# Side-chain swaps in a minibinder for a viral NERD domain protein

The target is a NERD domain-containing protein from a viral metagenome.

Target sequence: MEQLQSSTMITDNLYLEKKRFIEVMNNVYDLYLQHGARSNKNVDYFHTFIKDELCKIFTQSEYSVVLEYDVVSTNSSGKKKCDIVVLKLNKPFIIFPVKIIKTNYKQNKNNAWENLTGELQHLKWADENIKIIPINIFMNKTPYLDKTGKIMKFENINIDDIKIYSILNTKHITHDIINFILTVEHSNNINDKFDKPPKILDFDSCTPFRSTIDIMKDLI

Starting binder: SSSLKRRLDRTLSFLELFLESPSDESELEEFMKDLLKFMSDTDDDDGGGDDDDDDDDDDGESSEDRKAFLEELQRRFMALLEKRKKEKQ

Predicted structure:
């Protein structure tokens, strides 16, 4: 990494990038509640944000950043539609699988892990040189909803609850893995309908925010 | 049943990739302990929360199959570890 990307300049960009990320996550929850769990609007918004951040780094004409892109895979169809892909010379170079668990963590976490590991296996066995950087986002207080959308409880999520994701950060499988536990403040109470978005305050100290430049530094 | 078999095959295929690492047997046993603890640490309440990020190549699974999945996963992974031990001897 060049000295011109000094800690002073990176620190200023880190604070602003962190603040922007928190604003984006608040908007994700607004969209989730406005349009419902079956709408793609909240995840499309987040994917577009990540694409825009990547475009600021991959500026040379040999790069492009695409969403929902079909990548060669060893699954039955031979291809996997990947959330966010950096192309280099029109070939997949880096893949960013994204998972945001918004409700019912202990109900959804196993499927999320199985889907991620299945994707990792299928993509790496098709192309061992592909770079994969999963982005997994959790909340430290996740509402657990009943069938009618009422909050039965708030699940407390800490670093121990997501430990199994950190193990996936082995260099023969992933280039890096980004796990964030967001600290949140809820406006709804238990037995209320989940109809007011949480306020995203910060990151759990065990999963501090990491700048885009720091994550991509060895991939140029 | 075919859903359970598909999930087991996928997870075991990933674990075969993970096992290509040069980790020793004690690290692999610790990993499996952590994975089983993670997967068994679920809520027994009958929740109605929808998955809010639906990756469309998976049909999801019901929570009632989780126990059967975990029992078979443990059995097959321990068999893989025994094979790996014999191949190193």
């Amino acid at each position: 990494m060049e000295q011109l990307q000094s800690s002073t300049m990176i620190t200023d960009n880190l604070y602003l990038e962190k603040k922007r990320f928190i604003e984006v996550m608040n908007n994700v929850y607004d969209l989730y509640l406005q349009h419902g769990a079956r709408s793609n609007k909240n995840v499309d918004y987040f994917h577009t944000f990540i694409k825009d951040e990547l475009c600021k780094i991959f500026t040379q004409s040999e790069y492009s950043v695409v969403l929902e892109y079909d990548v060669v895979s060893t699954n039955s169809s031979g291809k996997k539609k990947c959330d966010i892909v950096v192309l280099k010379l029109n070939k997949p170079f880096i893949i960013f699988p994204v998972k945001i668990i918004k409700t019912n963590y202990k109900q959804n976490k196993n499927n999320a892990w199985e889907n991620l590991t299945g994707e990792l296996q299928h993509l790496k066995w098709a192309d061992e040189n592909i770079k994969i950087i999963p982005i997994n986002i959790f909340m430290n207080k996740t509402p657990y909803l009943d069938k009618t959308g009422k909050i039965m409880k708030f699940e407390n999520i800490n670093i121990d609850d997501i430990k199994i994701y950190s193990i996936l950060n082995t260099k023969h499988i992933t280039h890096d893995i980004i796990n964030f536990i967001l600290t949140v403040e809820h406006s709804n109470n238990i037995n209320d309908k989940f109809d007011k978005p949480p306020k995203i305050l910060d990151f759990d100290s065990c999963t501090p925010f990491r700048s885009t430049i720091d994550i991509m530094k060895d991939l140029i | 049943s075919s859903s359970l078999k598909r999930r087991l095959d996928r997870t075991l295929s990933f674990l075969e990739l993970f096992l290509e690492s040069p980790s020793d047997e004690s690290e692999l046993e610790e990993f499996m302990k952590d994975l089983l603890k993670f997967m068994s640490d679920t809520d027994d309440d009958d929740g109605g929360g929808d998955d809010d990020d639906d990756d469309d190549d998976d049909d999801g699974e019901s929570s009632e199959d989780r126990k059967a999945f975990l029992e078979e996963l443990q059995r097959r992974f321990m068999a893989l570890l025994e094979k790996r031990k014999k191949e190193k001897q």

All structures and binding effects here are model predictions, not experimental findings.

## Round 1: M39R, D45N, G49A, D52W

Binder M39 packs on target N110, W113 and E114. In the binder's loop, D45 hydrogen-bonds to target Y144, G49 barely makes contact, and D52 salt-bridges target K102.

The result is a large predicted loss. Binder R39 pairs with target E114 but leaves W113, N45 loses its partner, and W52 moves against target I101 and Y105. Lost packing on W113 may contribute, though no swap is isolated.

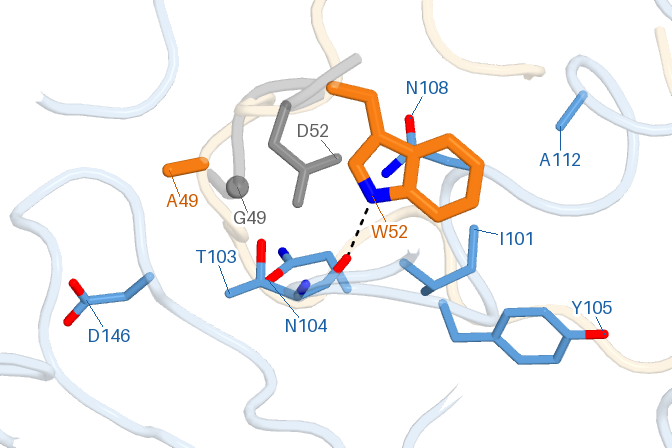
D52W and G49A near target I101, Y105 and D146, with old side chains gray, new ones orange and target residues blue. In every panel, a dashed line is a polar contact in that particular model; the discussion ignores those that don't recur across predictions.

## Round 2: R10K, E20S, S21L, G49Y

All four binder residues only graze the target.

Predicted affinity is about the same, so the start remains the working design. Binder K10 reaches target G118 and L21 packs on target K171 and I173, but binder F18 slips off I173, perhaps offsetting them.

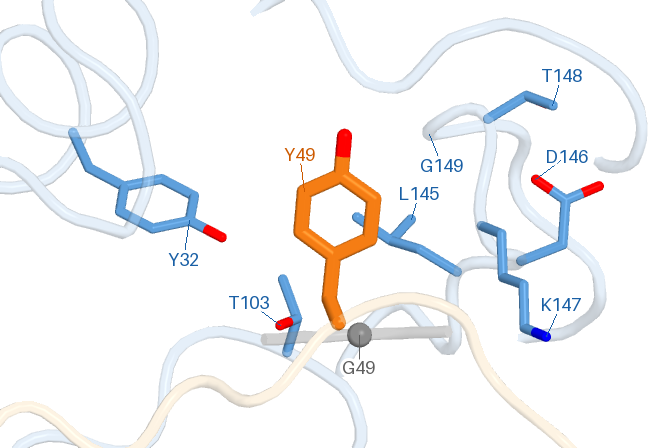
G49Y near target T103, L145 and K147.

## Round 3: F18R, M39S, G47W, D52F

Binder F18 packs on target I167 and I173, and M39 on target W113. The G47 backbone bonds to target Q107, and D52 pairs with target K102.

This variant is expected to be a far weaker binder, and the model cannot place it reliably. Making two hydrophobic contact residues polar is a plausible cause.

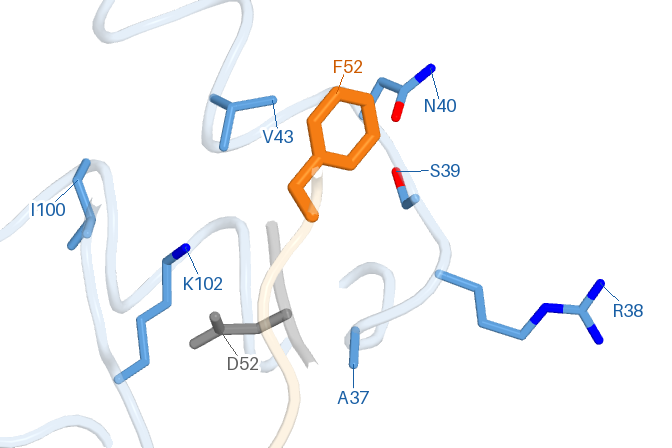
D52F, overlaid on the earlier design's pose, near target A37, R38 and K102.

## Round 4: F38K

The ring of binder F38, in helix 2, lies against target K109, W113, I164 and Y165.

Alone, this swap brings a large predicted loss and leaves the binding pose uncertain. Lysine probably fails to fill a ring-sized hydrophobic site, and it adds positive charge near target K109.

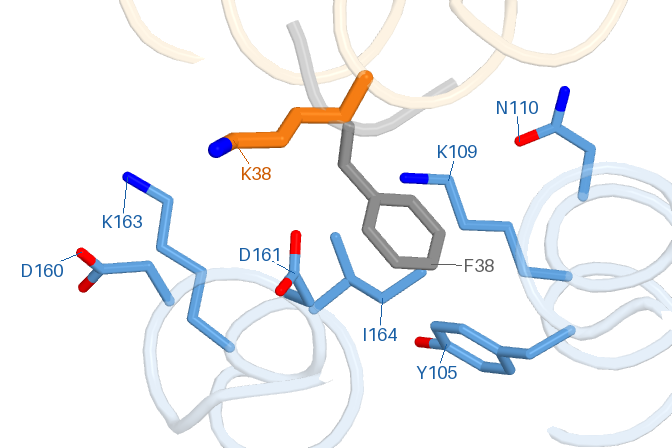
F38K near target Y105, K109 and I164.

## Round 5: L28D, G47A, D51E, D58N

Binder L28 has no steady partner, and D58 only brushes target N115. The G47 backbone bonds to target Q107, while D51 salt-bridges target K99.

Predicted affinity is higher, and this becomes the working design. Binder D28 salt-bridges target K171, A47 packs on target Y144, and N58 hydrogen-bonds to target N111; E51 makes little contact. An acid facing a lysine makes chemical sense, but the credit belongs to the set.

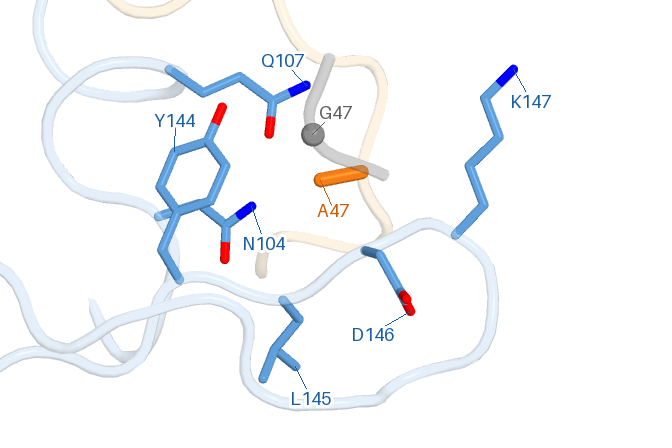
G47A near target Q107, Y144 and L145.

## Round 6: F14Q, L17P, E20K, G48S

In helix 1, binder F14 packs on target W113, T117, L168 and I173, L17 covers target Q121, K124, W125 and I173, and E20 hydrogen-bonds to W125. Loop residue G48 has only glancing contacts.

A large predicted loss follows. Binder Q14 touches only target G118, P17 keeps only target Q121, and K20 and S48 have no steady partners. The likely causes are lost hydrophobic packing and a proline disturbing the helix.

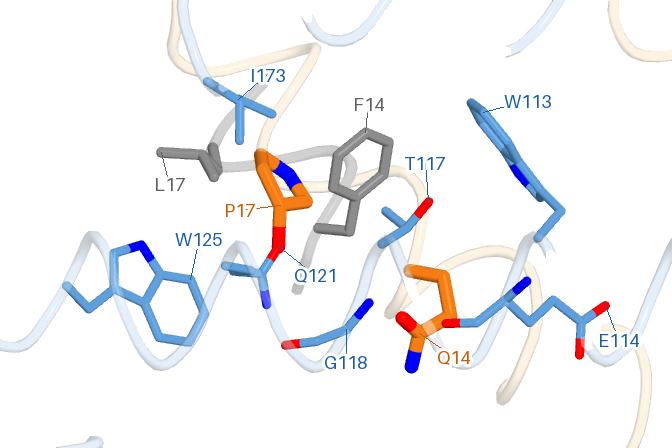
F14Q and L17P near target W113, Q121, W125 and I173.

## Round 7: R7N, D43Y, D45Y, D50Q

Binder R7 and D43 salt-bridge target E114 and K153, respectively. D45 bonds through backbone to target Y144, and D50 to target T103 and N108.

The variant is expected to be a weaker binder. Binder Y43 packs broadly and hydrogen-bonds to target K153, but both salt bridges go, and Y45 and Q50 hardly engage. Lost charge pairing may contribute.

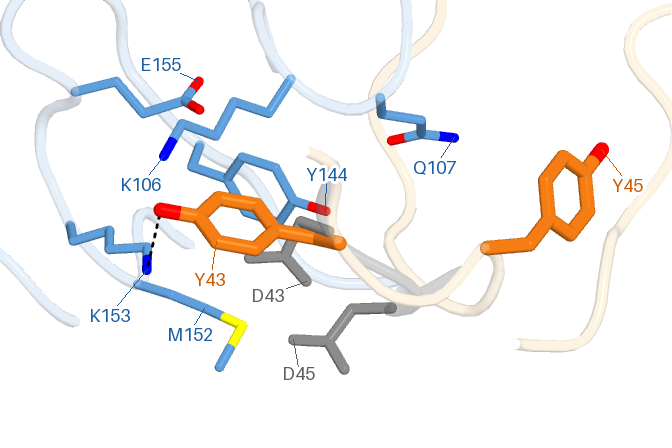
D43Y and D45Y near target K106, Y144 and K153.

## Round 8: T11N

Binder T11, in helix 1, just grazes target E114.

The swap gives a predicted gain and joins the working design. Binder N11 packs on target E114 and hydrogen-bonds to it, probably because its amide reaches farther than threonine's hydroxyl. Binder E51 also picks up a salt bridge to target K102.

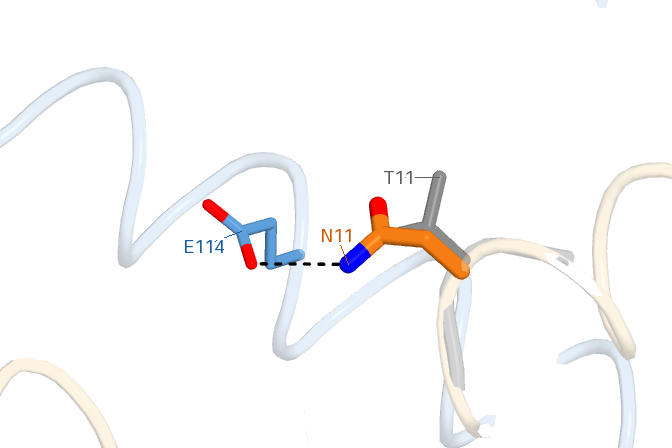
T11N beside target E114.

## Round 9: T42S

Binder T42 sits loosely near target K106 and N110.

Predicted affinity holds level, and the swap is not kept. Binder S42 hydrogen-bonds to target N110 while D43 loses its bridge to target K153, so the loop seems to trade one contact for another.

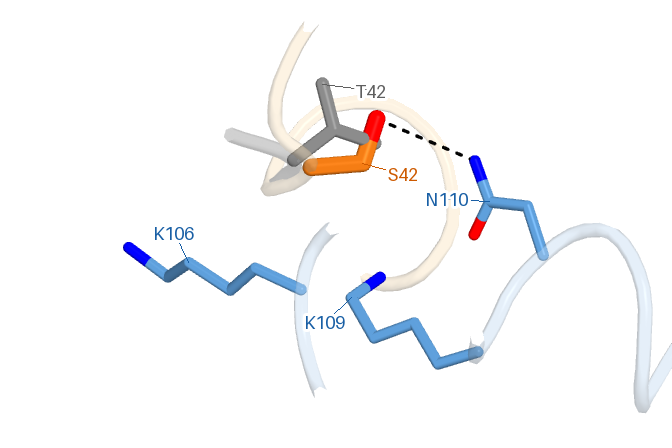
T42S near target K106, K109 and N110.

## Round 10: G48A

Binder G48 makes backbone hydrogen bonds with target L145 and D146.

There is no real predicted change, so glycine stays. Binder A48 keeps the bond to target L145 and packs on K147, suggesting room for a methyl group.

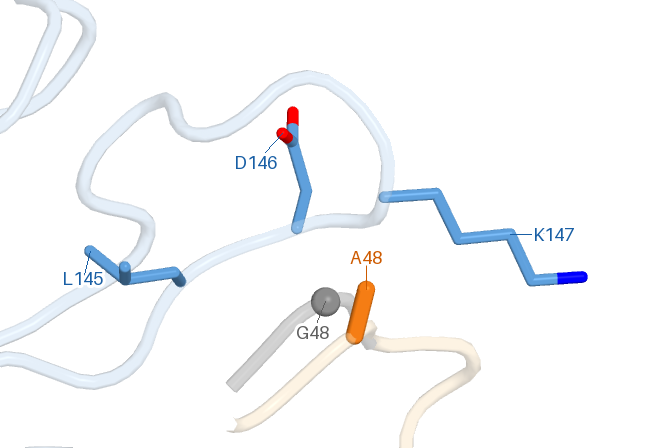
G48A near target L145, D146 and K147.

## Round 11: E20M, F38W, D43M, N58K

Binder E20 hydrogen-bonds to target W125, F38 packs on target K109, W113 and I164, and D43 pairs with target K153. N58 now only skims target N111.

The variant is expected to bind about as well and is set aside. Binder W38 keeps phenylalanine's partners and bonds to the target D161 backbone. M20 and M43 replace polar bonds with packing, and K58 has no steady contact. Position 38 apparently accepts another aromatic, and the bridge at 43 looks dispensable.

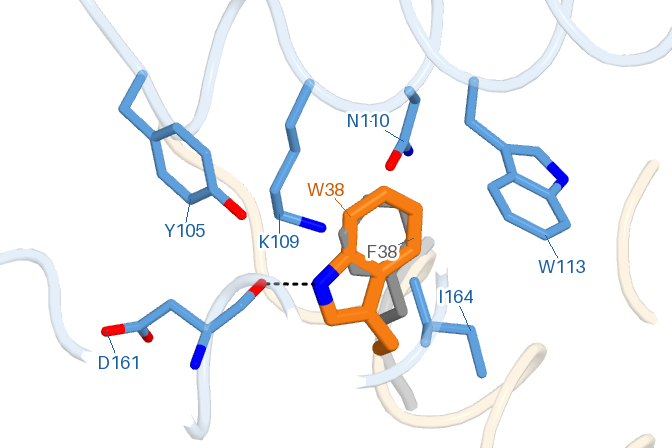
F38W near target K109, W113, D161 and I164.

## Round 12: F18K, L35F, D46S, D56V

Binder F18 packs on target I167, K171 and I173, and L35 on target W113 and I164. D46 salt-bridges target K147, while D56 has no steady partner.

Predicted affinity is much lower. Binder K18 retains only target I173, F35 loses target I164, and S46 exchanges its salt bridge for hydrogen bonds. Binder N11 also leaves target E114. As in round 3, a positive charge at 18 is suspect but never tested alone.

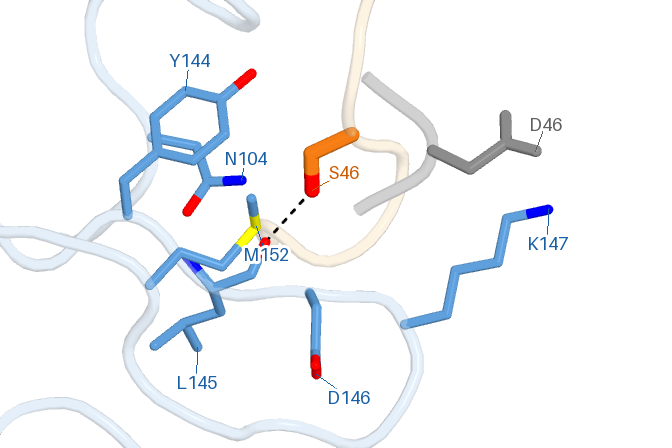
D46S near target Y144, L145 and K147.

## Round 13: F31N

Binder F31, in helix 2, rests on target W113, I164 and I167.

This is a predicted loss. Binder N31 reaches only target I167, and a small polar amide probably leaves the hydrophobic patch poorly covered.

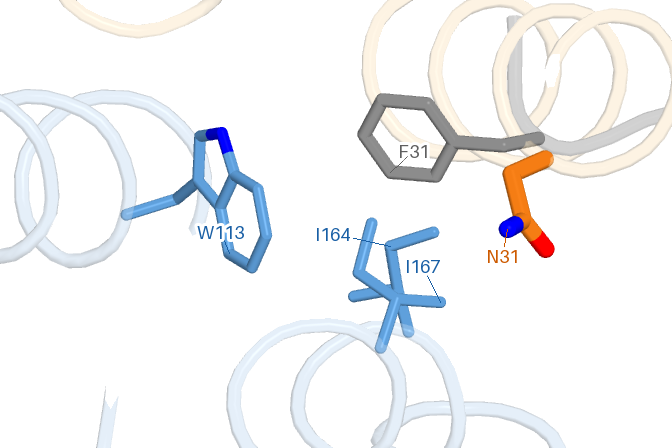
F31N near target W113, I164 and I167.

## Round 14: S23G

Binder S23 hydrogen-bonds to target K171.

Predicted affinity barely moves, and serine stays. Binder G23 loses the bond, which may matter little because other binder residues also engage that lysine.

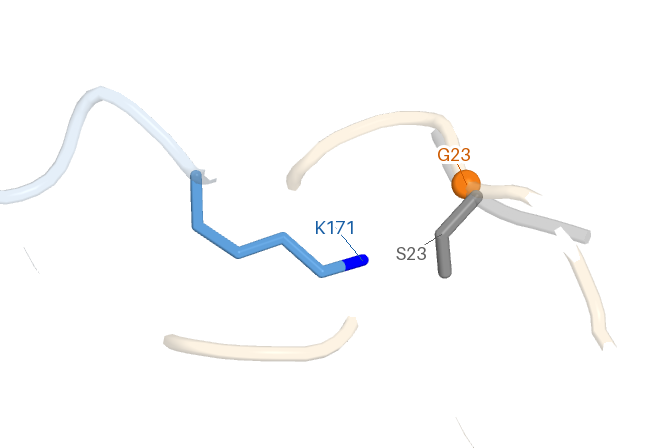
S23G beside target K171.

## Round 15: G49K

Binder G49 lightly brushes target Q107 and its neighbors.

The prediction is essentially unchanged, as is the working design. Binder K49 only grazes target Q107, so its side chain likely faces solvent.

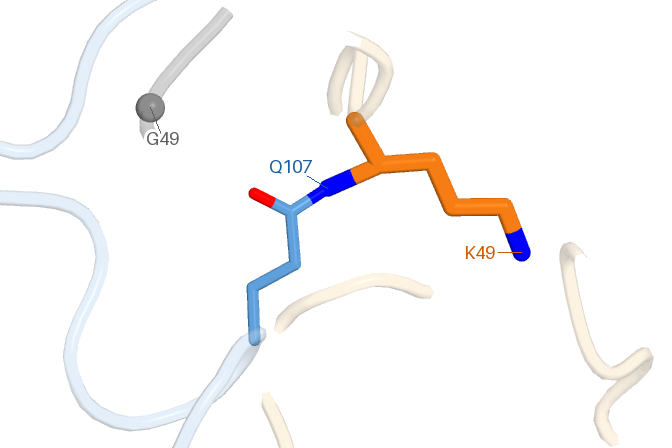
G49K near target Q107, with the old binder overlaid on the new pose.

## Round 16: R10K

Binder R10 packs on target G118.

The swap is predicted to be neutral and is not kept. Binder K10 hydrogen-bonds to target N115 instead, suggesting that either long basic side chain serves.

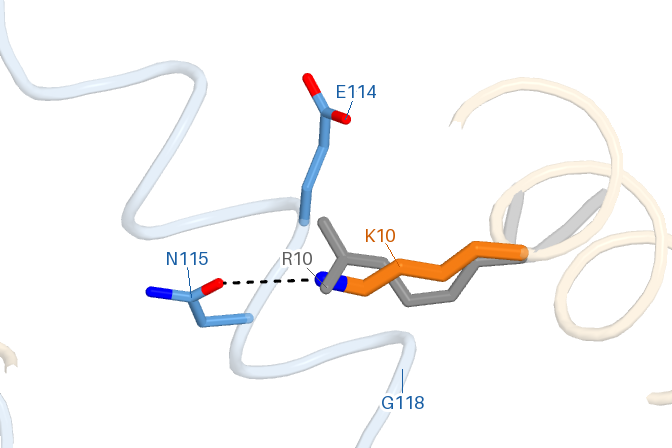
R10K near target E114, N115 and G118.

## The final design

The best design, from round 8, carries T11N, L28D, G47A, D51E and D58N. It shows a large predicted gain over the start, with a confidently modelled interface.

Final binder: SSSLKRRLDRNLSFLELFLESPSDESEDEEFMKDLLKFMSDTDDDDAGGDEDDDDDDNDGESSEDRKAFLEELQRRFMALLEKRKKEKQ

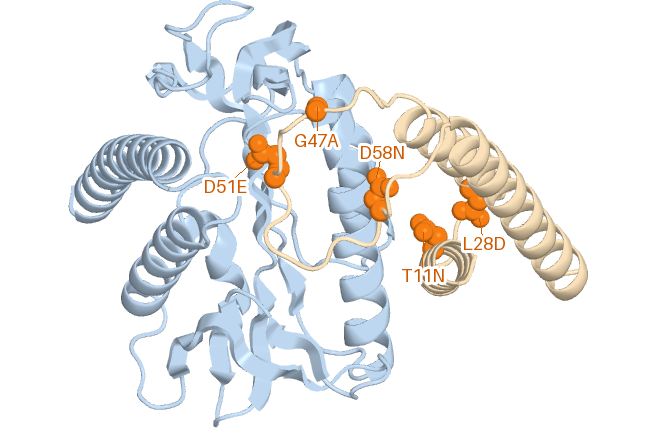
The final complex, with the target pale blue, the binder pale orange and changed side chains as orange spheres.

## What this target wants

The predictions favor hydrophobic cover for target W113, I164, I167 and I173, supplied by binder F14, L17, F18, F31, L35 and F38. The evidence is clearest at 31, where phenylalanine beats asparagine, and at 38, where an aromatic beats lysine.

Around that core, they favor binder N11 as a hydrogen-bond donor to target E114, with R7 alongside. Less certainly, they favor D28 facing target K171 and an acidic loop facing target K99, K102, K106 and K147. Binder positions 10, 23, 42, 48 and 49 tolerate the single swaps tried without a predicted gain.

The predictions argue against polar or positive side chains in the core and, on evidence from combined swaps, against proline in helix 1 or removing several salt bridges at once.